Target, a putative transcriptional regulator: MIRTSGSGYMLMLPPENIDALRFIVDVELASRMKARDPEKAIVLLTDALGSWRGPALLDTGHGIICRTAAARLEETRLMARELLIEAKLALGGHYEVVSELEQLLSRHPLRERLCEQLMIALYRCGRQAEAIGTFHRVRQRLSAELGLEPGPGLQKTMAEILRHGPSLLHQVG

Starting binder, an 81-residue minibinder: GSNYVIFIPKELVERAARKSDESPEAVILRALFEALIEMRAELVEYLDGDGEPLASPSRFSSENLPELARRILDAIERRLR

Predicted starting complex, target first:
Amino acid sequence: MIRTSGSGYMLMLPPENIDALRFIVDVELASRMKARDPEKAIVLLTDALGSWRGPALLDTGHGIICRTAAARLEETRLMARELLIEAKLALGGHYEVVSELEQLLSRHPLRERLCEQLMIALYRCGRQAEAIGTFHRVRQRLSAELGLEPGPGLQKTMAEILRHGPSLLHQVG
Amino acid sequence: GSNYVIFIPKELVERAARKSDESPEAVILRALFEALIEMRAELVEYLDGDGEPLASPSRFSSENLPELARRILDAIERRLR
């Protein structure tokens, strides 16, 4: 990608690599705009996730660098899905995100952010018992697999559900 | 079809690398990412003022290359200020 050439450096950009970099750029922009304009963030993230070509565009070599790049891109894809769900929840989309969150949490069972989002979505759907059950399953798995307790964000979400806190009762319009 | 190529002067990169205690490659890649963010943010802000965000982002083309090159050099130069 970068080569030295006598008097300088040559940055070599296959057009397909620029398109892959745009995914990371769009995730960053959506993160910056989600509070002001969640509708635009949804459009940007939906398009970015739908057009992402994945590690295949970056898997042109072998060895540890390719595996590290693939892992970073998969983490970025997961962050993009969390941002998309966050924006949908900001617009009152709790019914539509539950199934996706259940699938994502099944694949990432220790991901506390997904647990928080699923709990909020379930609570807003009137499914408080399921929200509480979700917390306990993730808490038990954190303890059994890592010897950890839930972080402060997850514990705060649980506390607010138990108190029917106003931050969980977001009403659009 | 082939790679787009952007030439970046050696002295510019190496001065920035020394100032920020980064490799020359890291300086260039950070400048590239900053330039792409700036170009994309301006497009998104423009459409926000007069229309909706792009439902499908435009592909990068050779017409964008001079602007990208300029912004990369600018980003590196800003590190020297």
């Amino acid at each position: 990608m970068i080569r030295t050439s006598g008097s300088g450096y040559m940055l070599m950009l296959p057009p397909e690599n620029i398109d892959a970099l745009r995914f990371i750029v769009d995730v960053e922009l959506a993160s910056r705009m989600k509070a002001r304009d969640p509708e635009k963030a949804i459009v940007l993230l939906t398009d970015a996730l739908g057009s992402w070509r994945g590690p295949a565009l970056l898997d042109t070599g072998h060895g540890i660098i390719c595996r590290t790049a693939a892992a970073r891109l998969e983490e970025t894809r997961l962050m993009a899905r969390e941002l998309l769900i966050e924006a949908k929840l900001a617009l009152g989309g709790h019914y539509e995100v539950v199934s996706e969150l259940e699938q994502l949490l099944s694949r990432h069972p220790l991901r506390e952010r997904l647990c928080e989002q699923l709990m909020i979505a379930l609570y807003r759907c009137g499914r408080q018992a399921e929200a509480i059950g979700t917390f306990h399953r993730v808490r038990q798995r954190l303890s059994a697999e890592l010897g950890l307790e839930p972080g402060p964000g997850l514990q705060k979400t649980m506390a607010e559900i138990l108190r029917h806190g106003p931050s969980l009762l977001h009403q659009v319009g | 079809g082939s790679n787009y190529v952007i030439f970046i002067p050696k002295e510019l990169v190496e001065r920035a690398a020394r100032k920020s205690d980064e490799s020359p490659e890291a300086v260039i890649l950070r400048a590239l990412f900053e330039a792409l963010i700036e170009m994309r943010a301006e497009l998104v802000e423009y459409l926000d003022g007069d229309g909706e965000p792009l439902a499908s982002p435009s592909r990068f083309s050779s017409e964008n290359l001079p602007e990208l090159a300029r912004r990369i050099l600018d980003a590196i130069e800003r590190r020297l200020r």

The site combines an exposed strand edge with neighboring helices. The binder's first strand pairs with the target's backbone from Y9 to L13. Its second helix lies across target I2, Y9, L11 and L13, then runs along the helical face bearing target L21, V25 and L29. All structures and binding effects here come from computational prediction, not from measurement.

Each mutant is built on the working design, the best so far, which is initially the starting binder. Mutations come in sets, so their individual effects are uncertain.

The first mutant combines I37->H, V44->A and L68->Q. Binder I37 rests on target V25, while V44 grazes target M33 and K40, and L68 grazes target L13. Computed binding goes down sharply, and no reliable pose emerges. Every change removes hydrophobic character, which may weaken the interface or the binder's own core.

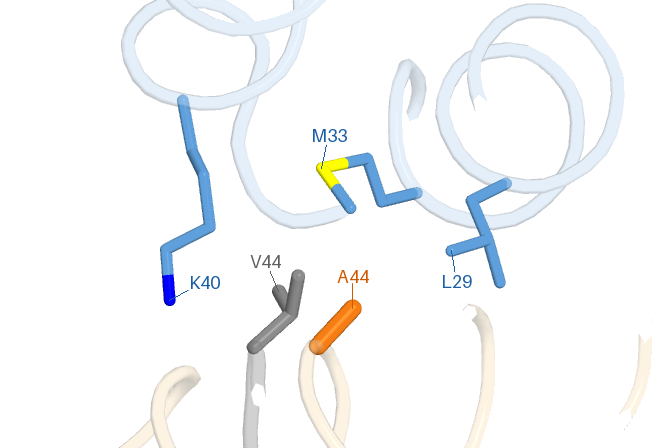
V44->A overlaid on the earlier pose near target L29, M33 and K40, with the old side chain gray, the new one orange and target residues blue. Throughout, dashed lines are the polar contacts of just the one model drawn; the description keeps to bonds found in a majority of the models.

Next come N3->W, I8->N and K10->Y. Binder N3 touches target P14, and I8 and K10 make backbone hydrogen bonds to target Y9 and S7. The set is predicted to be very harmful, leaving the pose uncertain. Asparagine is a poorer strand former than isoleucine, so I8->N could unsettle the pairing.

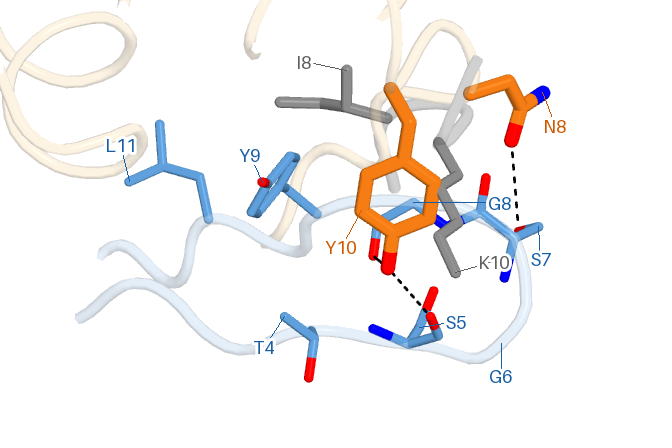
K10->Y and I8->N beside target S7, G8 and Y9.

Y4->L, F7->L and F33->M replace three aromatics. Y4 pairs with the backbone of target L13 and covers P15 and I18, F7 lies on target S7 and G8, and F33 on target I24 and V25. The prediction is essentially unchanged, and the working design stays. L4 keeps the backbone bond and leans on target L13, L7 turns to target M10, and M33 keeps the same partners. Other hydrophobic side chains apparently serve here.

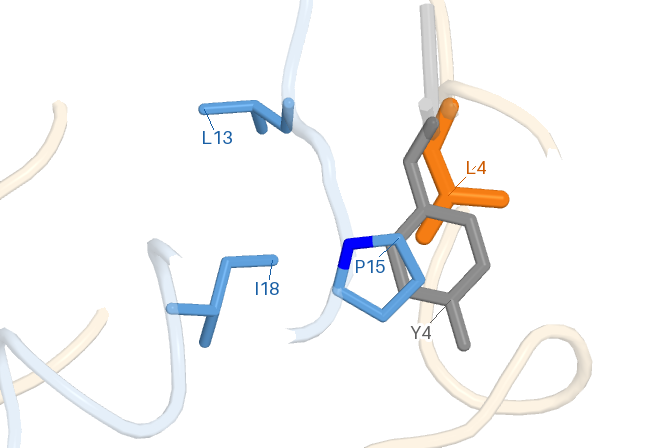
Y4->L with target L13, P15 and I18.

Another mutant carries N3->D, Y4->P and S58->E. N3 and Y4 sit by target P14 and P15, and S58 brushes target R22. These mutations are predicted to be harmless but bring no gain, so they are not kept. D3 and E58 find no lasting partner. P4 retains the backbone bond to target L13, presumably through its carbonyl, since proline has no amide hydrogen.

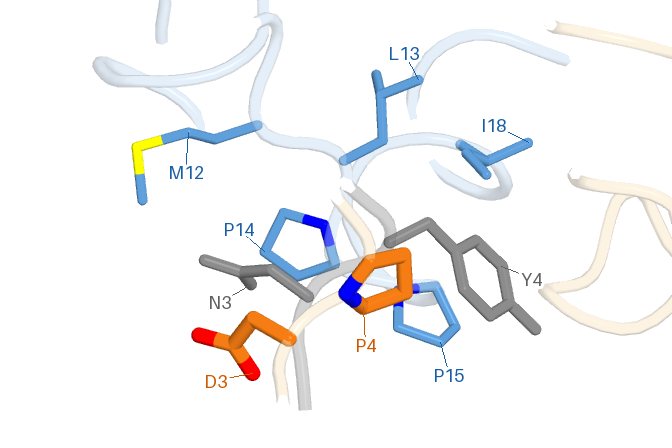
Y4->P and N3->D along target L13, P14 and P15.

Now take Y4->F, V44->Q and D48->W. Y4 covers target P15 and I18, V44 lightly meets target M33, and D48 forms a salt bridge with target K40 while lying near the like-charged target D37. This mutant comes out far behind in the prediction, without a dependable pose. Since position 4 tolerates larger changes, the polar Q44 and the bulky, uncharged W48 are likelier causes.

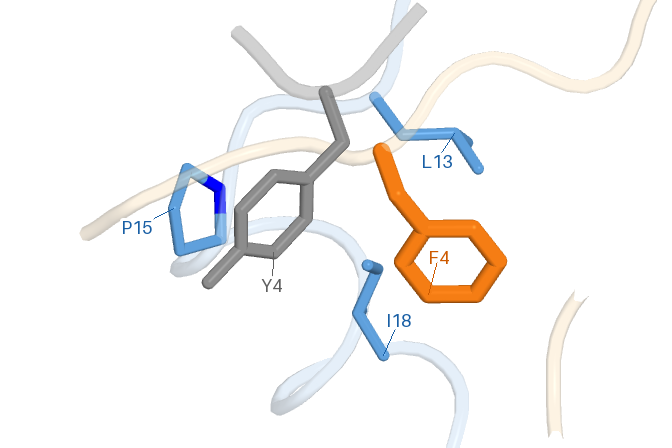
Y4->F overlaid on the earlier pose, with target L13, P15 and I18.

K10->N, R40->V and L68->R follow. K10 bonds to the backbone of target S7, and L68 skims target L13. Binder R40 lies across target V25 and L29 and forms a salt bridge with D26, despite target R22 nearby. The mutant is predicted to bind much more weakly, and its placement is unresolved. Valine offers neither arginine's reach nor its charge, though the other mutations could matter as much.

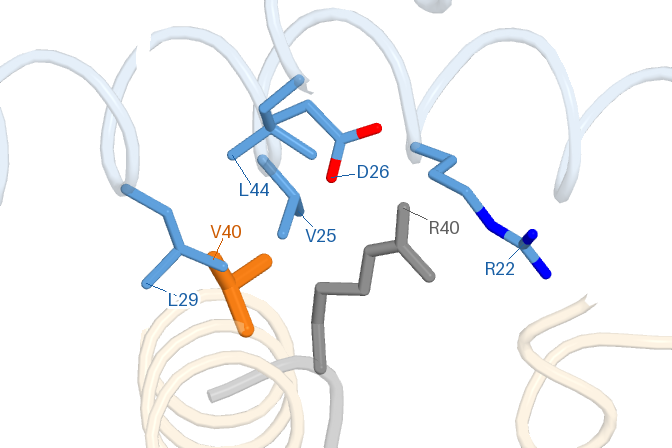
R40->V overlaid on the earlier pose, among target R22, V25, D26 and L29.

The next set is R40->Q, L54->P and S56->E. R40 pairs with target D26, L54 just reaches target V43, and S56 has no stable partner. It is predicted to impair binding. Q40 still lies on target V25 and L29 but trades the salt bridge for a hydrogen bond to D26, and neither P54 nor E56 engages the target. The lost charge pair or a stiffened loop may outweigh a new salt bridge from binder D50 to target K40.

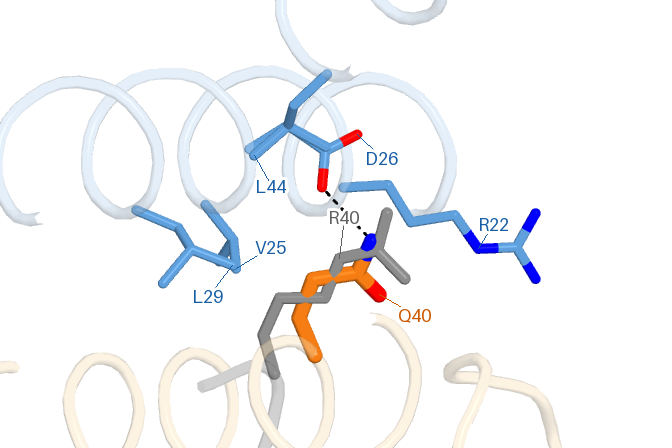
R40->Q facing target R22, V25, D26 and L29.

F7->L returns, now with A41->E and L68->K. F7 lies on target S7 and G8, while A41 and L68 are at the fringes of target L29 and L13. Computed binding falls a long way. L7 again meets target M10, E41 presses on target L29, K68 loses contact, and binder Y4 leaves target P15. F7->L was tolerated earlier, so suspicion falls on the charges introduced beside hydrophobic residues.

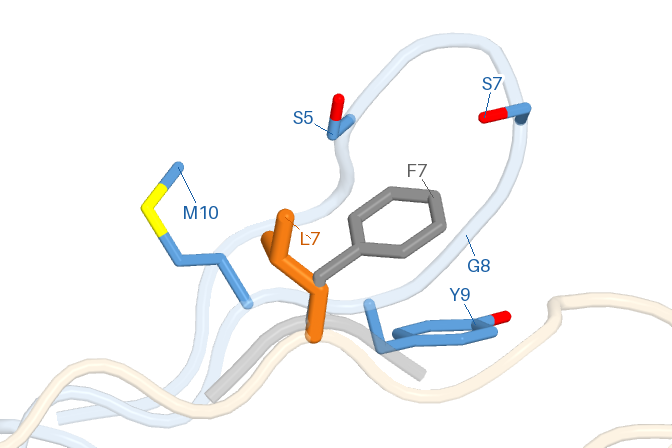
F7->L near target S7, G8 and M10.

With N3->K, P53->Q and F60->L, the old contacts are N3 on target P14, P53 faintly on target V43, and F60 on target I18. The result is about level in the prediction, and the working design stands. K3 and Q53 hold no contact, and L60 only grazes target I18, suggesting that the original contacts contribute little.

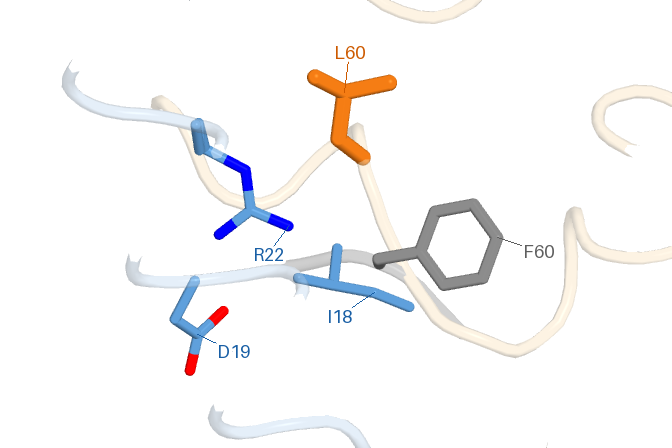
F60->L beside target I18, D19 and R22.

K10->Q, E14->Y and I28->S all act near the target's strand. K10 bonds to target S7, E14 hydrogen-bonds to target Y9, and I28 nestles among target I2, Y9 and L11. The combination is predicted to impair binding severely, with no trustworthy pose. Serine is probably too small and polar for that hydrophobic patch, and tyrosine may not reproduce E14's bond.

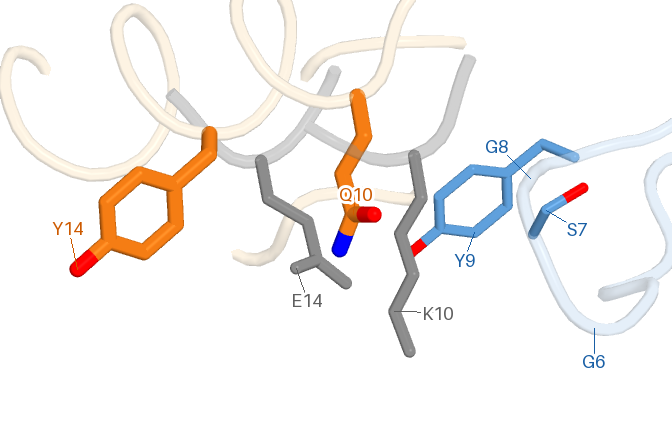
K10->Q and E14->Y overlaid on the earlier pose, by target S7, G8 and Y9.

Then come N3->F, L43->E and L54->I. N3 touches target P14, L43 has no regular partner, and L54 barely reaches target V43. This mutant is predicted to bind more tightly and becomes the working design. F3 spans target M12 and P14, E43 forms a salt bridge with target R22, and I54 settles on target K40, V43 and L44. Added hydrophobic coverage and a complementary charge could each contribute.

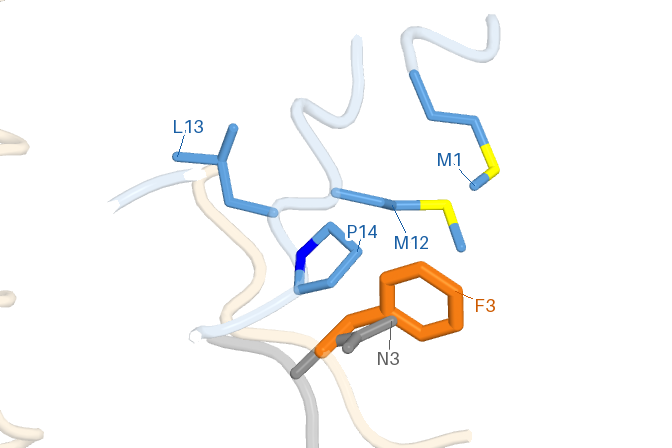
N3->F with target M12, L13 and P14.

On that background, the mutations are Y4->F, I37->V and A55->S. Y4 covers target P15 and I18, I37 now touches target V25, E28 and R32, and A55 brushes target D47. Computed binding goes up, and all three are carried forward. F4 and V37 keep the same partners, S55 sits more fully against target D47, and binder E34 gains a salt bridge with target R32. Serine may suit its acidic neighbor better, but these modest differences do not identify the cause.

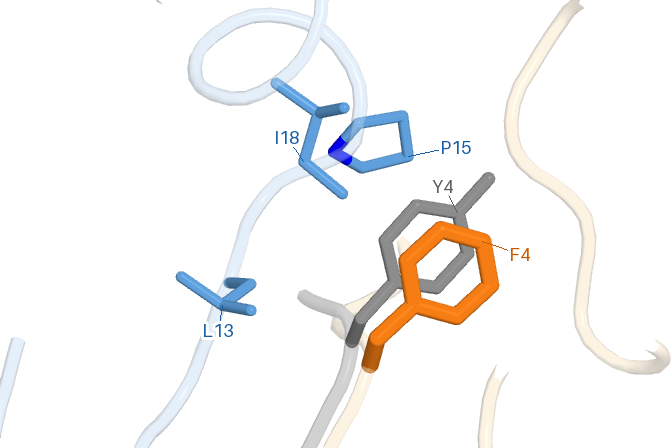
Y4->F against target L13, P15 and I18.

I6->V, E14->D and L32->N are tried next. I6 pairs with the backbone of target L11, E14 bonds to target Y9, and L32 covers target L11 and L13. The mutant is predicted to bind far more weakly. The pose shifts: V6 keeps its backbone bond, but D14 scarcely reaches target Y9, N32 disengages, and binder R59 loses its salt bridge to target D19. Shorter side chains and lost hydrophobic cover probably loosen the grip on the target's strand.

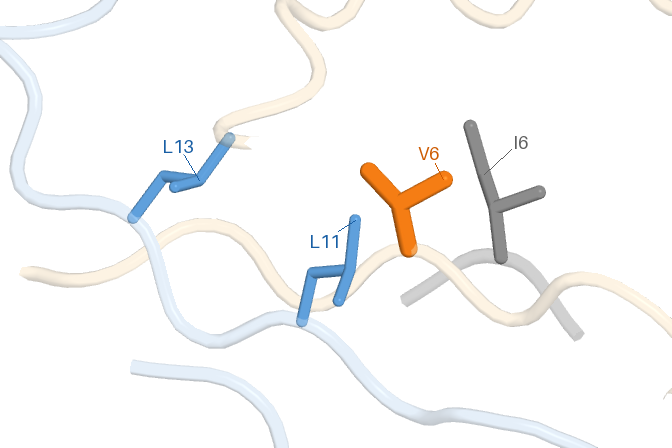
I6->V alongside target L11 and L13.

Another set is F3->L, L32->E and D48->L. F3 spreads over target M12, L13 and P14, L32 covers target L11 and L13, and D48 pairs with target K40. It comes out behind in the prediction. L3 and E32 both lose target L13, and L48 touches target K40 without a salt bridge. As with asparagine, a polar residue at 32 seems poorly matched to the target's leucines.

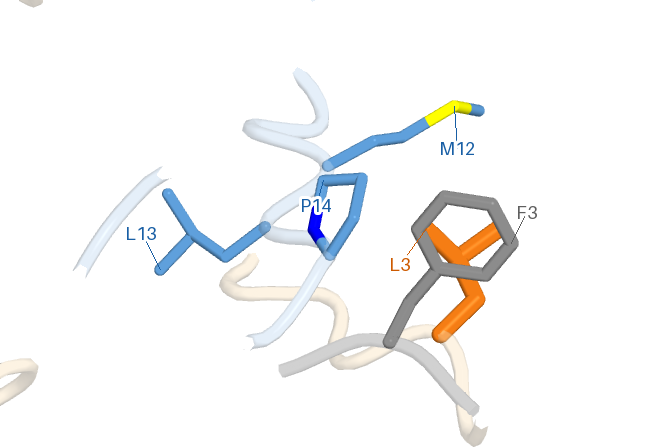
F3->L over target M12, L13 and P14.

Consider I6->M, I28->L and S56->E. I6 pairs with target L11, I28 contacts target I2, Y9 and L11, and S56 now grazes target R22. These mutations are predicted to be harmful. M6 keeps the backbone bond, but L28 loses target L11, E56 finds no partner, and binder E34's salt bridge disappears. Shape may matter at 28 as well as hydrophobicity, although S56->E also appeared in an earlier losing set.

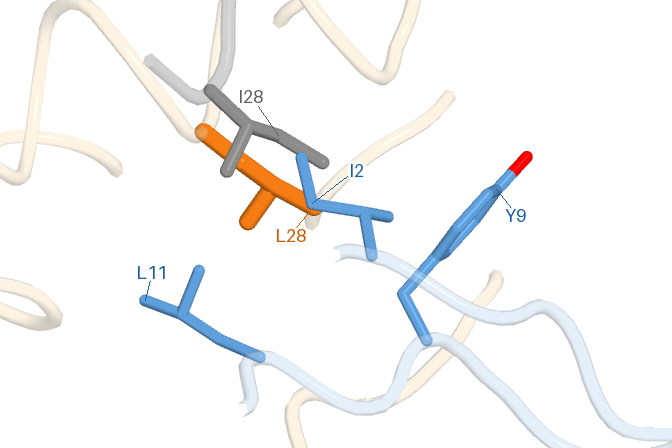
I28->L among target I2, Y9 and L11.

The best design overall carries N3->F, Y4->F, I37->V, L43->E, L54->I and A55->S. It comes out far ahead of the start in the prediction, with a confidently modelled interface.

Final binder: GSFFVIFIPKELVERAARKSDESPEAVILRALFEALVEMRAEEVEYLDGDGEPISSPSRFSSENLPELARRILDAIERRLR

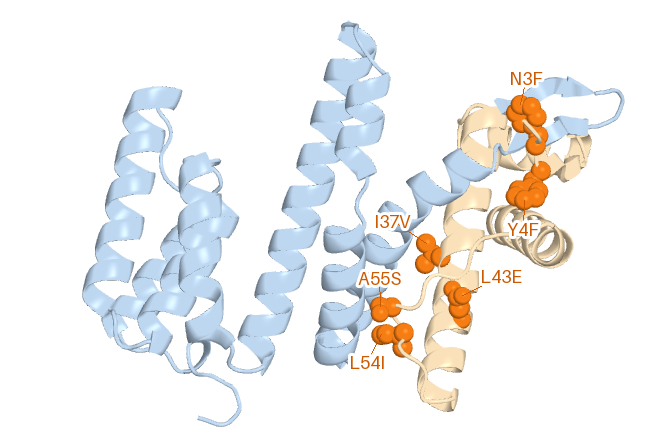
The final complex, target pale blue and binder pale orange, with side chains that differ from the start as orange spheres.

For this target, the predictions favor a binder strand that pairs through positions 4, 6 and 8, backed by I28 and L32 on the target's hydrophobic strand residues. They favor hydrophobic side chains at 33 and 37 over target V25, plus F3 on target M12 and P14 and I54 on target V43 and L44. The preferred polar contacts are E14 to target Y9, R40 to target D26 and D48 to target K40. E43 belongs to an improving set, though its salt bridge is not evident in the final model. Positions 4, 7, 33 and 60 accept some other nonpolar residues.

The predictions argue against polar residues at 28, 32 or 68 and against giving up those salt bridges at 40 and 48. Every set altering binder K10 or V44 also fares badly, though none of these effects was isolated.